# A nanobody against a DivIVA domain protein, edit by edit

The starting design is a 125-residue nanobody that leans its CDR1 and CDR3 loops against a mostly helical patch of its target, a DivIVA domain-containing protein from Streptosporangiaceae.

Target sequence: MRDRHLVDDVNEPASRYAFDVVMRGYDRHLVHDLLQRVEKTLTGTANELERITPDAIRMAKLKVAFRGYHRSQVDAALLDCVRRLEKA

Starting nanobody: EVQLVESGGGLVEAGGSLRLSCVASGLNFFLYAMAWFRQVPGQEREFVSHINQAGDSTYYADSVKGRFTISRDNAKNAMYLQMNELKPDDTAVYYCAALGDRDADRYRPESYDFWGQGTQVTVSS

Backbone model:
Amino acid sequence: MRDRHLVDDVNEPASRYAFDVVMRGYDRHLVHDLLQRVEKTLTGTANELERITPDAIRMAKLKVAFRGYHRSQVDAALLDCVRRLEKA
Amino acid sequence: EVQLVESGGGLVEAGGSLRLSCVASGLNFFLYAMAWFRQVPGQEREFVSHINQAGDSTYYADSVKGRFTISRDNAKNAMYLQMNELKPDDTAVYYCAALGDRDADRYRPESYDFWGQGTQVTVSS
């Protein structure tokens, strides 16, 4: 079973990344929070608590949920996020 | 909390083969490039091989090219080193290491963020 969701930065209706919702995927709230922090950091709008580094993403705990985002899709997105943060 | 655990070392006759494994925990393995280094007592750690996050770019020291193959399985949080045509000069402690920073020099031990405790490989003639 698969259910596709667009994941936005903080207040944008469209998202750079889109993920299928599947059984035994990554927790959607955790993924959403990570991606929001990435976008805020890249745009310079993150406060001290929101700012995120590549190392924080590399060490983040990605819990699996009953219905969550497709793992390989999220993995690819997080690798892209790390690359974007390192270029900034 | 980050742990890299090597296994698969041992004693083997020259010309033989070994397969080393490195299993990682406490990190998002797919976001780290991985490497093997080796060390003989009294010498500096020597670069052996490196593999990028996706597993599609690999690098080898000249002394091991054609004999050793690095690989990874991100689903198992594991990296491997297949060592063929082993020589007495390959005798060393082998270490796995993880590197997050893409701008760091993959050939330098100082670039690596995390290290395993090592596994002994001994090649007799």
């Amino acid at each position: 079973m698969r259910d596709r969701h667009l994941v936005d930065d903080v207040n944008e209706p469209a998202s750079r990344y889109a993920f299928d919702v599947v059984m035994r995927g990554y927790d959607r709230h955790l993924v959403h929070d990570l991606l929001q922090r990435v976008e805020k950091t890249l745009t310079g709008t993150a406060n001290e608590l929101e700012r995120i580094t590549p190392d924080a993403i590399r060490m983040a705990k990605l819990k699996v949920a009953f219905r969550g985002y497709h793992r390989s899709q999220v993995d690819a997105a997080l690798l892209d996020c790390v690359r974007r943060l390192e270029k900034a | 909390e980050v742990q890299l655990v090597e296994s698969g070392g041992g004693l083997v006759e020259a010309g033989g083969s070994l397969r080393l494994s490195c299993v990682a925990s406490g990190l998002n393995f797919f976001l780290y490039a991985m490497a093997w280094f080796r060390q003989v007592p009294g010498q500096e750690r020597e670069f052996v091989s490196h593999i990028n996050q996706a597993g599609d770019s690999t690098y080898y020291a000249d002394s091991v090219k054609g004999r050793f193959t690095i690989s990874r399985d991100n689903a198992k949080n594991a990296m491997y080193l297949q060592m063929n045509e082993l020589k007495p000069d390959d005798t060393a402690v082998y270490y796995c290491a993880a590197l997050g920073d893409r701008d760091a020099d993959r050939y330098r031990p100082e670039s690596y963020d995390f290290w395993g405790q090592g596994t002994q490989v001994t090649v007799s003639s």

Residues are numbered sequentially along each chain, without an antibody numbering scheme. All structures and effects here come from computation, and none has been confirmed by experiment.

In CDR1, Asn28 hydrogen-bonds to the target backbone at Ile57, Arg58 and Ala60. Phe30 and Leu31 meet a largely hydrophobic surface that includes target Leu62, Leu78, Leu79 and Val82, while Tyr32 lies against target Arg58. In CDR3, the backbone of Gly100 hydrogen-bonds to that same arginine, and Arg102 sits beside target Arg83. The binder's Val2 and Phe114 touch target Met59, and its Gln53 touches target Leu79.

Each candidate is built on the working design, the best so far, and compared with it. Edited positions always belong to the binder.

## The loops around target Arg58

Candidate 1 changes tyrosine 32 to phenylalanine and alanine 54 to serine, which strengthens predicted binding. Phe32 rests against target Arg58 as the tyrosine did, so the hydroxyl looks dispensable. Ser54, in CDR2, makes no lasting contact, and the binder's Leu27 now reaches target Met59. That added hydrophobic contact may help, though neither edit can be credited alone. Both enter the working design.

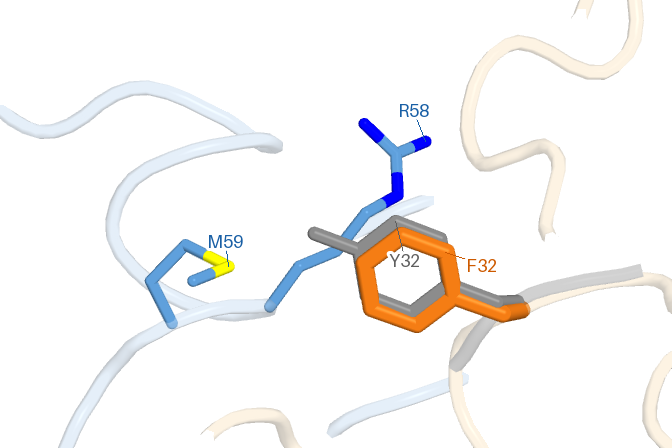
Tyrosine 32 to phenylalanine near target Arg58 and Met59, with the old side chain gray, the new one orange and target residues blue. Only one of the repeated predictions is pictured each time, with dashes for its possible hydrogen bonds; the text follows the consensus of the predictions, so the two can differ.

Candidate 2 pairs glycine 26 to tyrosine with glycine 100 to aspartate, and modelled binding suffers badly. Gly26 only grazed target Met59, while Gly100 bonded to target Arg58 through its backbone. The variant has no reliable placement on the target. Glycine allows backbone shapes that other residues resist, so either loop may be strained.

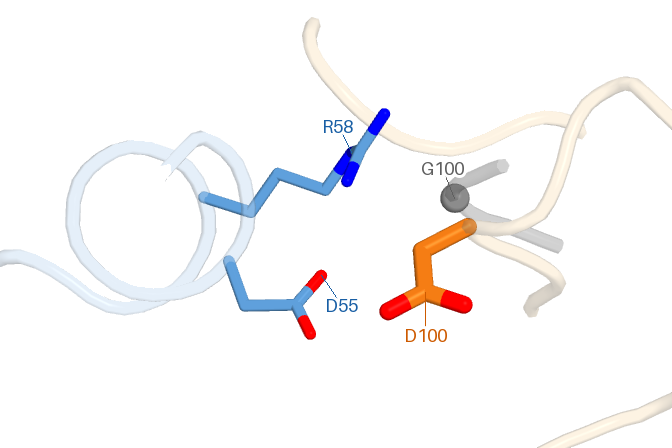
Glycine 100 to aspartate, with target Asp55 and Arg58.

Candidate 3 applies phenylalanine 30 to methionine and glycine 100 to arginine, and expected binding drops sharply. Phe30 lay against target Leu62, Asp75 and Leu78, and no dependable complex emerges after the edits. Methionine is hydrophobic too, but a flexible chain may be a poor substitute for a flat ring.

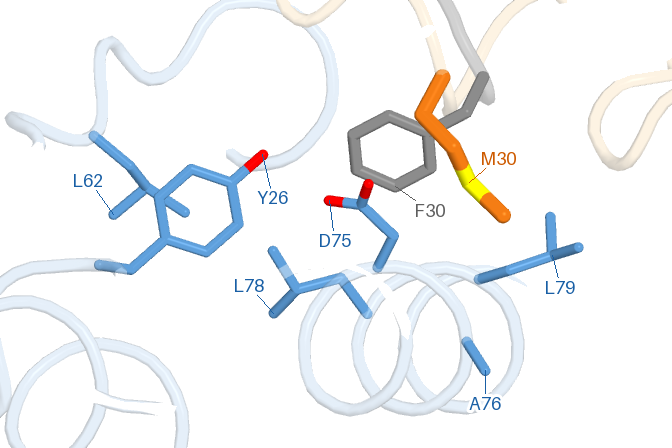
Phenylalanine 30 to methionine, among target Tyr26, Leu62, Asp75, Leu78 and Leu79.

Candidate 4, phenylalanine 32 back to tyrosine plus glycine 100 to alanine, is likely detrimental to binding. Tyr32 still meets target Arg58, and Ala100 keeps the backbone hydrogen bond while also touching that residue. The losses are elsewhere: the binder's Leu27 and Phe114 both leave target Met59. This may outweigh any relief from the binder's Asp101 moving away from the like-charged target Glu86.

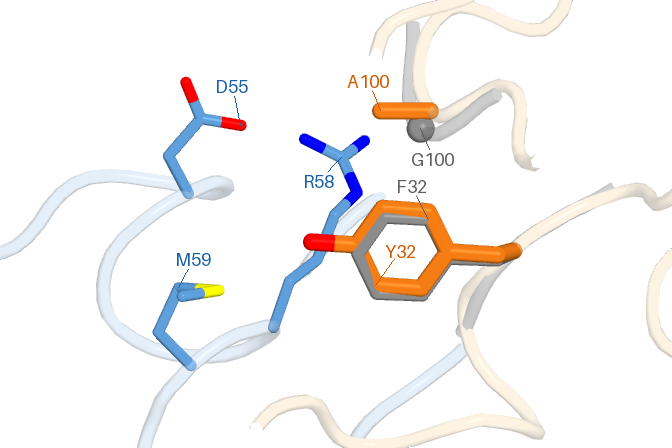
Glycine 100 to alanine and phenylalanine 32 to tyrosine, beside target Asp55, Arg58 and Met59.

Candidate 5 changes phenylalanine 32 to leucine and glycine 100 to arginine, which weakens predicted binding. Both new side chains touch target Arg58, and Arg100 keeps the backbone bond and adds a salt bridge to target Asp55. However, the binder's Leu27 loses target Met59. An exposed salt bridge often earns little, since water already satisfies both charges.

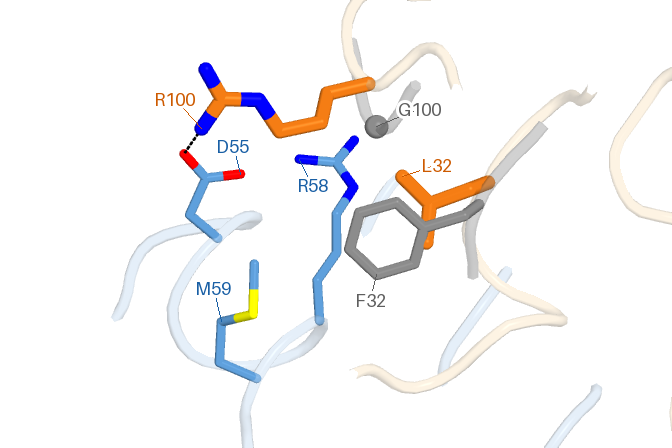
Glycine 100 to arginine and phenylalanine 32 to leucine, with target Asp55, Arg58 and Met59.

Candidate 6 combines glycine 26 to arginine with glycine 100 to asparagine, and computed binding is worse. Arg26 only skims target Met59, as glycine did. Asn100 retains the backbone bond, touches target Arg58 and hydrogen-bonds to target Asp55, while the binder's Asp101 leaves target Glu86. These changes look favorable, so the contacts do not explain the result.

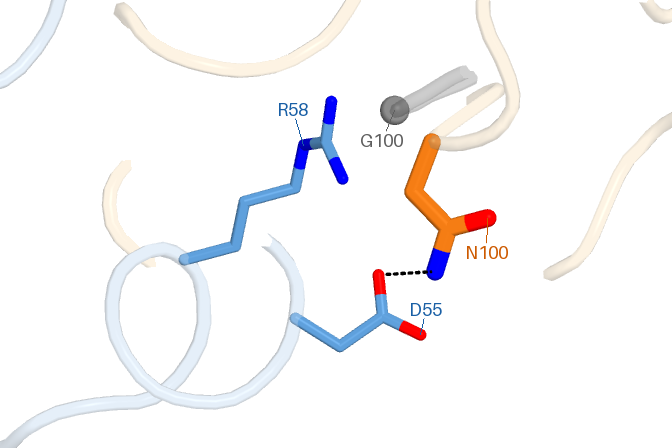
Glycine 100 to asparagine, next to target Asp55 and Arg58.

## CDR1 and the rim at target Met59

With glycine 26 to phenylalanine and leucine 31 to phenylalanine, candidate 7 is expected to bind far less well. Leu31 nestled among target Ile57, Arg58, Leu79 and Val82, and the variant finds no convincing fit. A ring may be too bulky for that space, although the new bulk at position 26 could also be responsible.

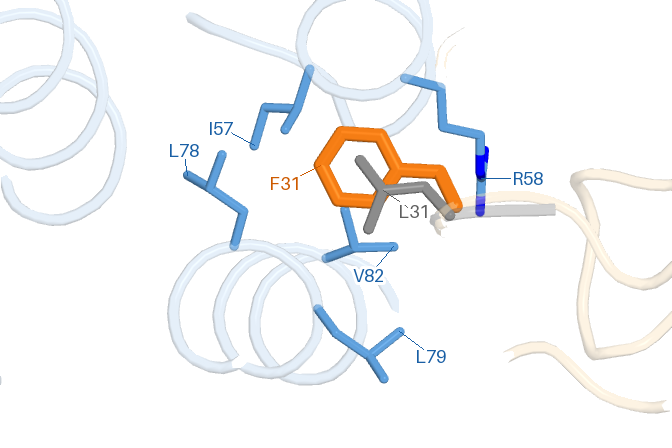
Leucine 31 to phenylalanine, laid onto the earlier design's pose among target Ile57, Arg58, Leu78, Leu79 and Val82.

Candidate 8, phenylalanine 32 to aspartate plus glycine 100 to glutamine, is likely very damaging to binding. Both positions bordered target Arg58, and now the binder's placement is uncertain. An acid beside an arginine sounds attractive, but aspartate is short and cannot cover the arginine's long side chain as a ring can.

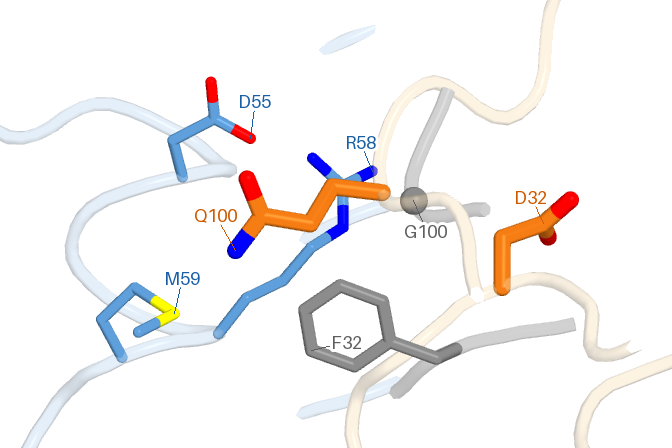
Glycine 100 to glutamine and phenylalanine 32 to aspartate, overlaid on the earlier design's pose with target Asp55, Arg58 and Met59.

Candidate 9 changes glycine 26 to threonine and phenylalanine 114 to leucine, which greatly weakens predicted binding. Gly26 brushed target Met59 and Phe114 rested on it, but no trustworthy arrangement remains. Leucine may fall short of the methionine, or the branched threonine may distort the start of CDR1.

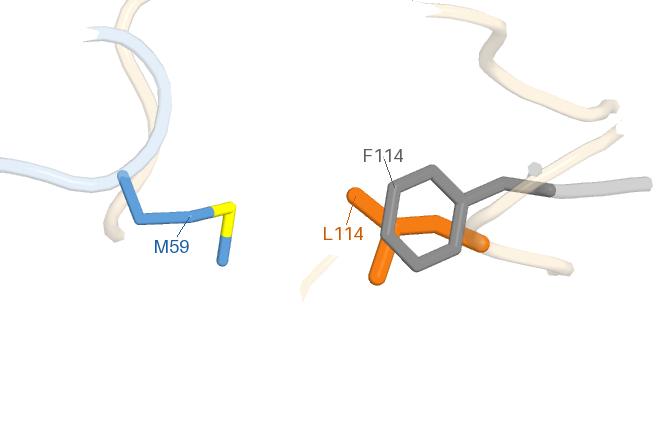
Phenylalanine 114 to leucine, beside target Met59.

## CDR1 and CDR3 along the target helices

Candidate 10 pairs phenylalanine 30 to methionine with arginine 102 to isoleucine, and modelled binding suffers heavily. In the working design, Arg102 sits near the like-charged target Arg83 but also forms a salt bridge with target Glu86. The edits remove both that charge and the Phe30 ring, leaving no clear binding position. Met30 also appeared in candidate 3, which makes it a suspect.

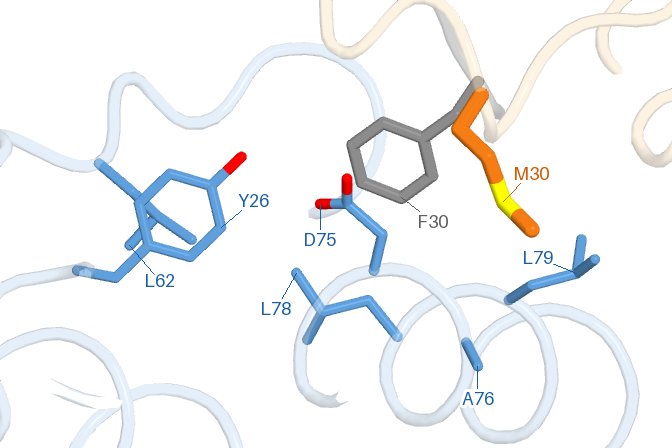
Phenylalanine 30 to methionine, with target Tyr26, Leu62, Asp75, Leu78 and Leu79.

Candidate 11 applies phenylalanine 29 to leucine and glycine 100 to serine, and expected binding goes up. Position 29 has no steady contact with the target before or after. Ser100 rests against target Arg58, though the backbone hydrogen bond drops out, and the binder's Asp101 no longer sits near target Glu86. Candidate 4 showed similar packing and charge relief yet fared worse, so these cannot be the whole story; Leu29 may adjust CDR1 from within. Both edits are carried forward.

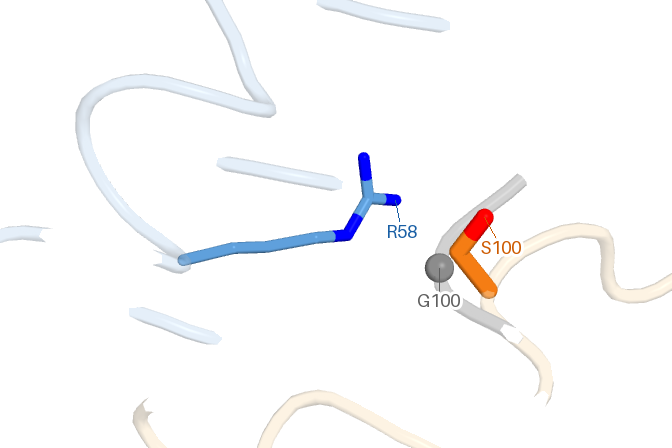
Glycine 100 to serine, next to target Arg58.

Candidate 12, phenylalanine 32 to glutamate plus arginine 102 to tyrosine, is likely highly detrimental to binding. Phe32 lay against target Arg58 and Arg102 against target Arg83, and the variant cannot be placed with confidence. As in candidate 8, an acid replaces the ring, suggesting that position 32 benefits more from packing than from an opposite charge.

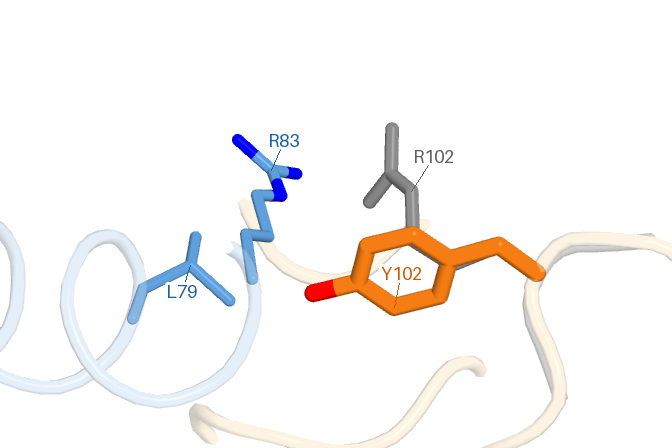
Arginine 102 to tyrosine, laid onto the earlier design's pose near target Leu79 and Arg83.

Candidate 13 changes phenylalanine 30 to leucine and phenylalanine 32 to tyrosine, which severely weakens predicted binding. No reliable complex forms. Tyr32 sat against target Arg58 in earlier designs, so suspicion falls mainly on Leu30, which may be too small to span target Leu62, Asp75 and Leu78.

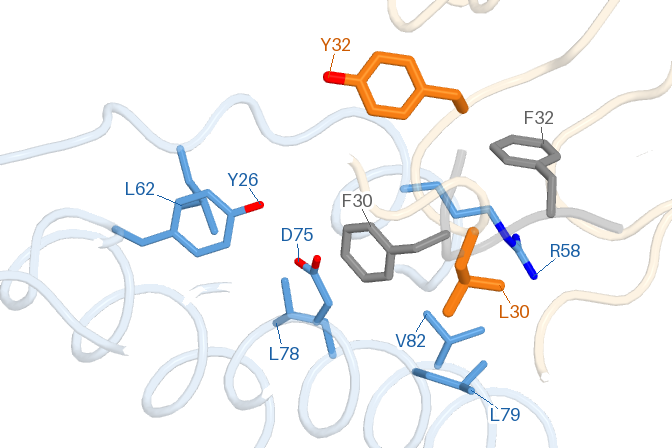
Phenylalanine 30 to leucine and phenylalanine 32 to tyrosine, with target residues including Arg58, Leu62, Asp75 and Leu78.

Candidate 14 combines phenylalanine 30 to tyrosine with leucine 31 to isoleucine, and computed binding is far worse. These look like mild edits, but both fall where CDR1 meets the target's hydrophobic surface, and the binder's position becomes unclear. Tyrosine adds a hydroxyl that needs a partner, and isoleucine branches closer to the backbone. Either could spoil a close fit.

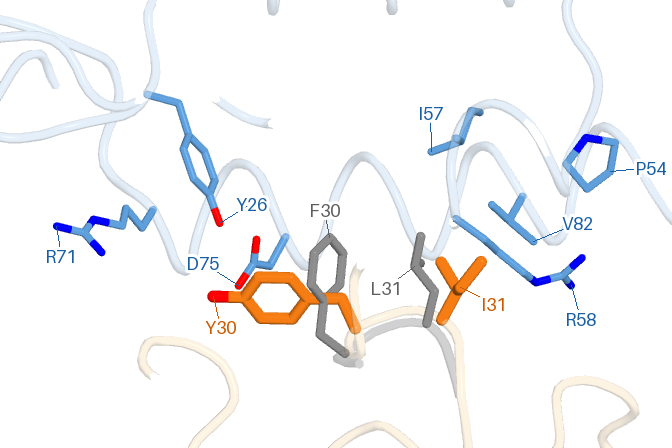
Leucine 31 to isoleucine and phenylalanine 30 to tyrosine, overlaid on the earlier design's pose with target residues including Tyr26, Ile57, Arg58, Asp75 and Val82.

With phenylalanine 30 to tyrosine and arginine 102 to lysine, candidate 15 is expected to lose much of its binding. Again there is no credible placement. Lysine preserves the positive charge that faced target Arg83, and Tyr30 is shared with candidate 14, so the hydroxyl near target Leu62, Asp75 and Leu78 seems the likelier problem.

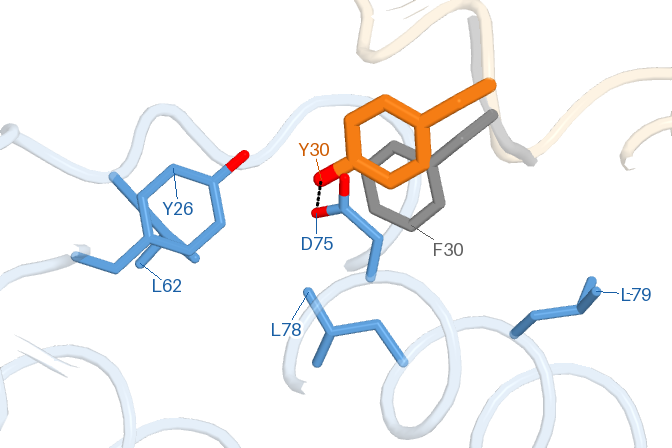
Phenylalanine 30 to tyrosine, among target Tyr26, Leu62, Asp75, Leu78 and Leu79.

Candidate 16, arginine 102 to leucine plus arginine 108 to proline, is likely beneficial for binding. Where Arg102 pressed a positive charge against target Arg83, Leu102 touches that residue without repulsion and also reaches target Leu79 and Val82. Ser100 gains the backbone bond to target Arg58. Position 108 has no steady contact either way, though proline might stiffen CDR3. The leucine offers the clearer explanation but is not tested alone, and both edits join the working design.

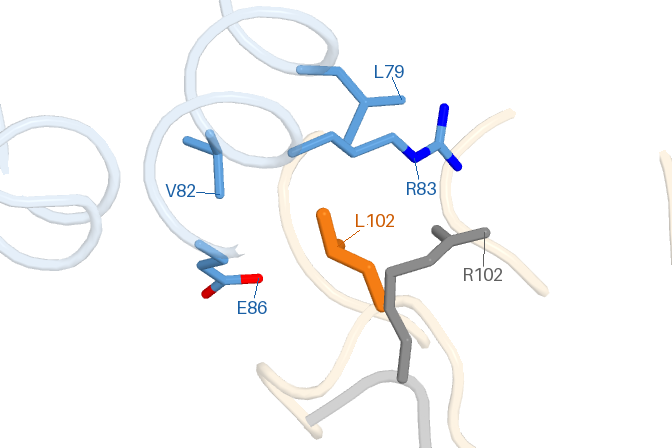
Arginine 102 to leucine, with target Leu79, Val82, Arg83 and Glu86.

Candidate 17 changes phenylalanine 30 to tryptophan and leucine 102 to serine, which sharply weakens predicted binding. The variant has no dependable position on the target. Tryptophan may crowd the site by target Leu62 and Leu78, while serine is probably too short and polar to cover target Leu79 and Val82.

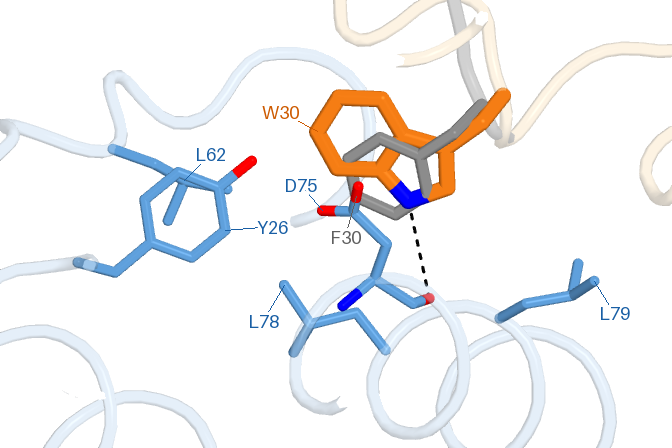
Phenylalanine 30 to tryptophan, near target Tyr26, Leu62, Asp75, Leu78 and Leu79.

Candidate 18 pairs leucine 27 to threonine with phenylalanine 30 to leucine, and modelled binding falls steeply. Leu27 lay against target Met59 and Phe30 against target Leu62, Asp75 and Leu78. Both edits shrink a hydrophobic side chain, which may be why no convincing complex is found.

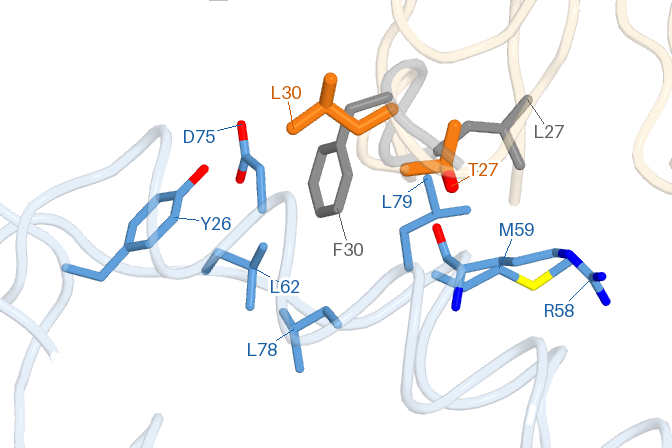
Phenylalanine 30 to leucine and leucine 27 to threonine, laid onto the earlier design's pose with target residues including Met59, Leu62, Asp75 and Leu78.

Candidate 19 applies serine 100 back to glycine and leucine 102 to tyrosine, and expected binding goes down a long way. Gly100 keeps the backbone bond to target Arg58 but loses serine's packing. Tyr102 touches and hydrogen-bonds to target Arg83, yet gives up target Leu79 and Val82, and the binder's Asp101 again approaches target Glu86. The new hydrogen bond seems poor compensation for lost packing and renewed repulsion.

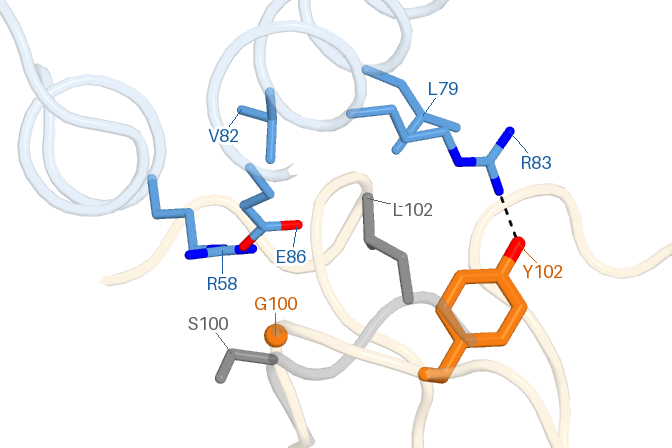
Leucine 102 to tyrosine and serine 100 to glycine, with target Arg58, Leu79, Val82, Arg83 and Glu86.

## The interface as a whole

The best design is candidate 16, which carries Leu29, Phe32, Ser54, Ser100, Leu102 and Pro108. Its predicted binding is far better than the starting design's, though its modelled interface is only moderately confident. That interface also includes a hydrogen bond from the backbone of framework Ala75 to target Arg71.

Final nanobody: EVQLVESGGGLVEAGGSLRLSCVASGLNLFLFAMAWFRQVPGQEREFVSHINQSGDSTYYADSVKGRFTISRDNAKNAMYLQMNELKPDDTAVYYCAALSDLDADRYPPESYDFWGQGTQVTVSS

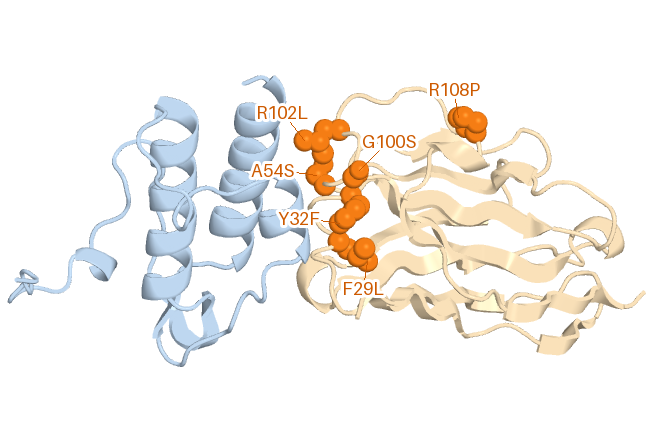
The final complex, with the target pale blue, the binder pale orange and side chains that differ from the start as orange spheres.

## What this target wants

The predictions favor a binder that surrounds target Arg58 and covers the neighboring hydrophobic surface. Every candidate carries paired edits, so preferences at single positions remain inferences.

CDR1 carries most of the interface. Asn28, never edited, supplies hydrogen bonds to the target backbone. Position 30 favors phenylalanine, as every candidate with methionine, leucine, tyrosine or tryptophan there fares far worse. Leucine suits position 31 between target Ile57 and Val82, and also position 27 against target Met59. Position 32 does best as phenylalanine alongside target Arg58.

In CDR3, the predictions favor a small serine at position 100, close against target Arg58, and a leucine at position 102 that reaches target Leu79 and Val82 without bringing a positive charge to target Arg83.

They argue against acids at position 32, replacing Gly26, trimming the side chains near target Met59 and letting the binder's Asp101 approach target Glu86. Added polar contacts to target Asp55 or Arg83 bring no predicted gain in these candidates, and close hydrophobic packing looks like the better investment.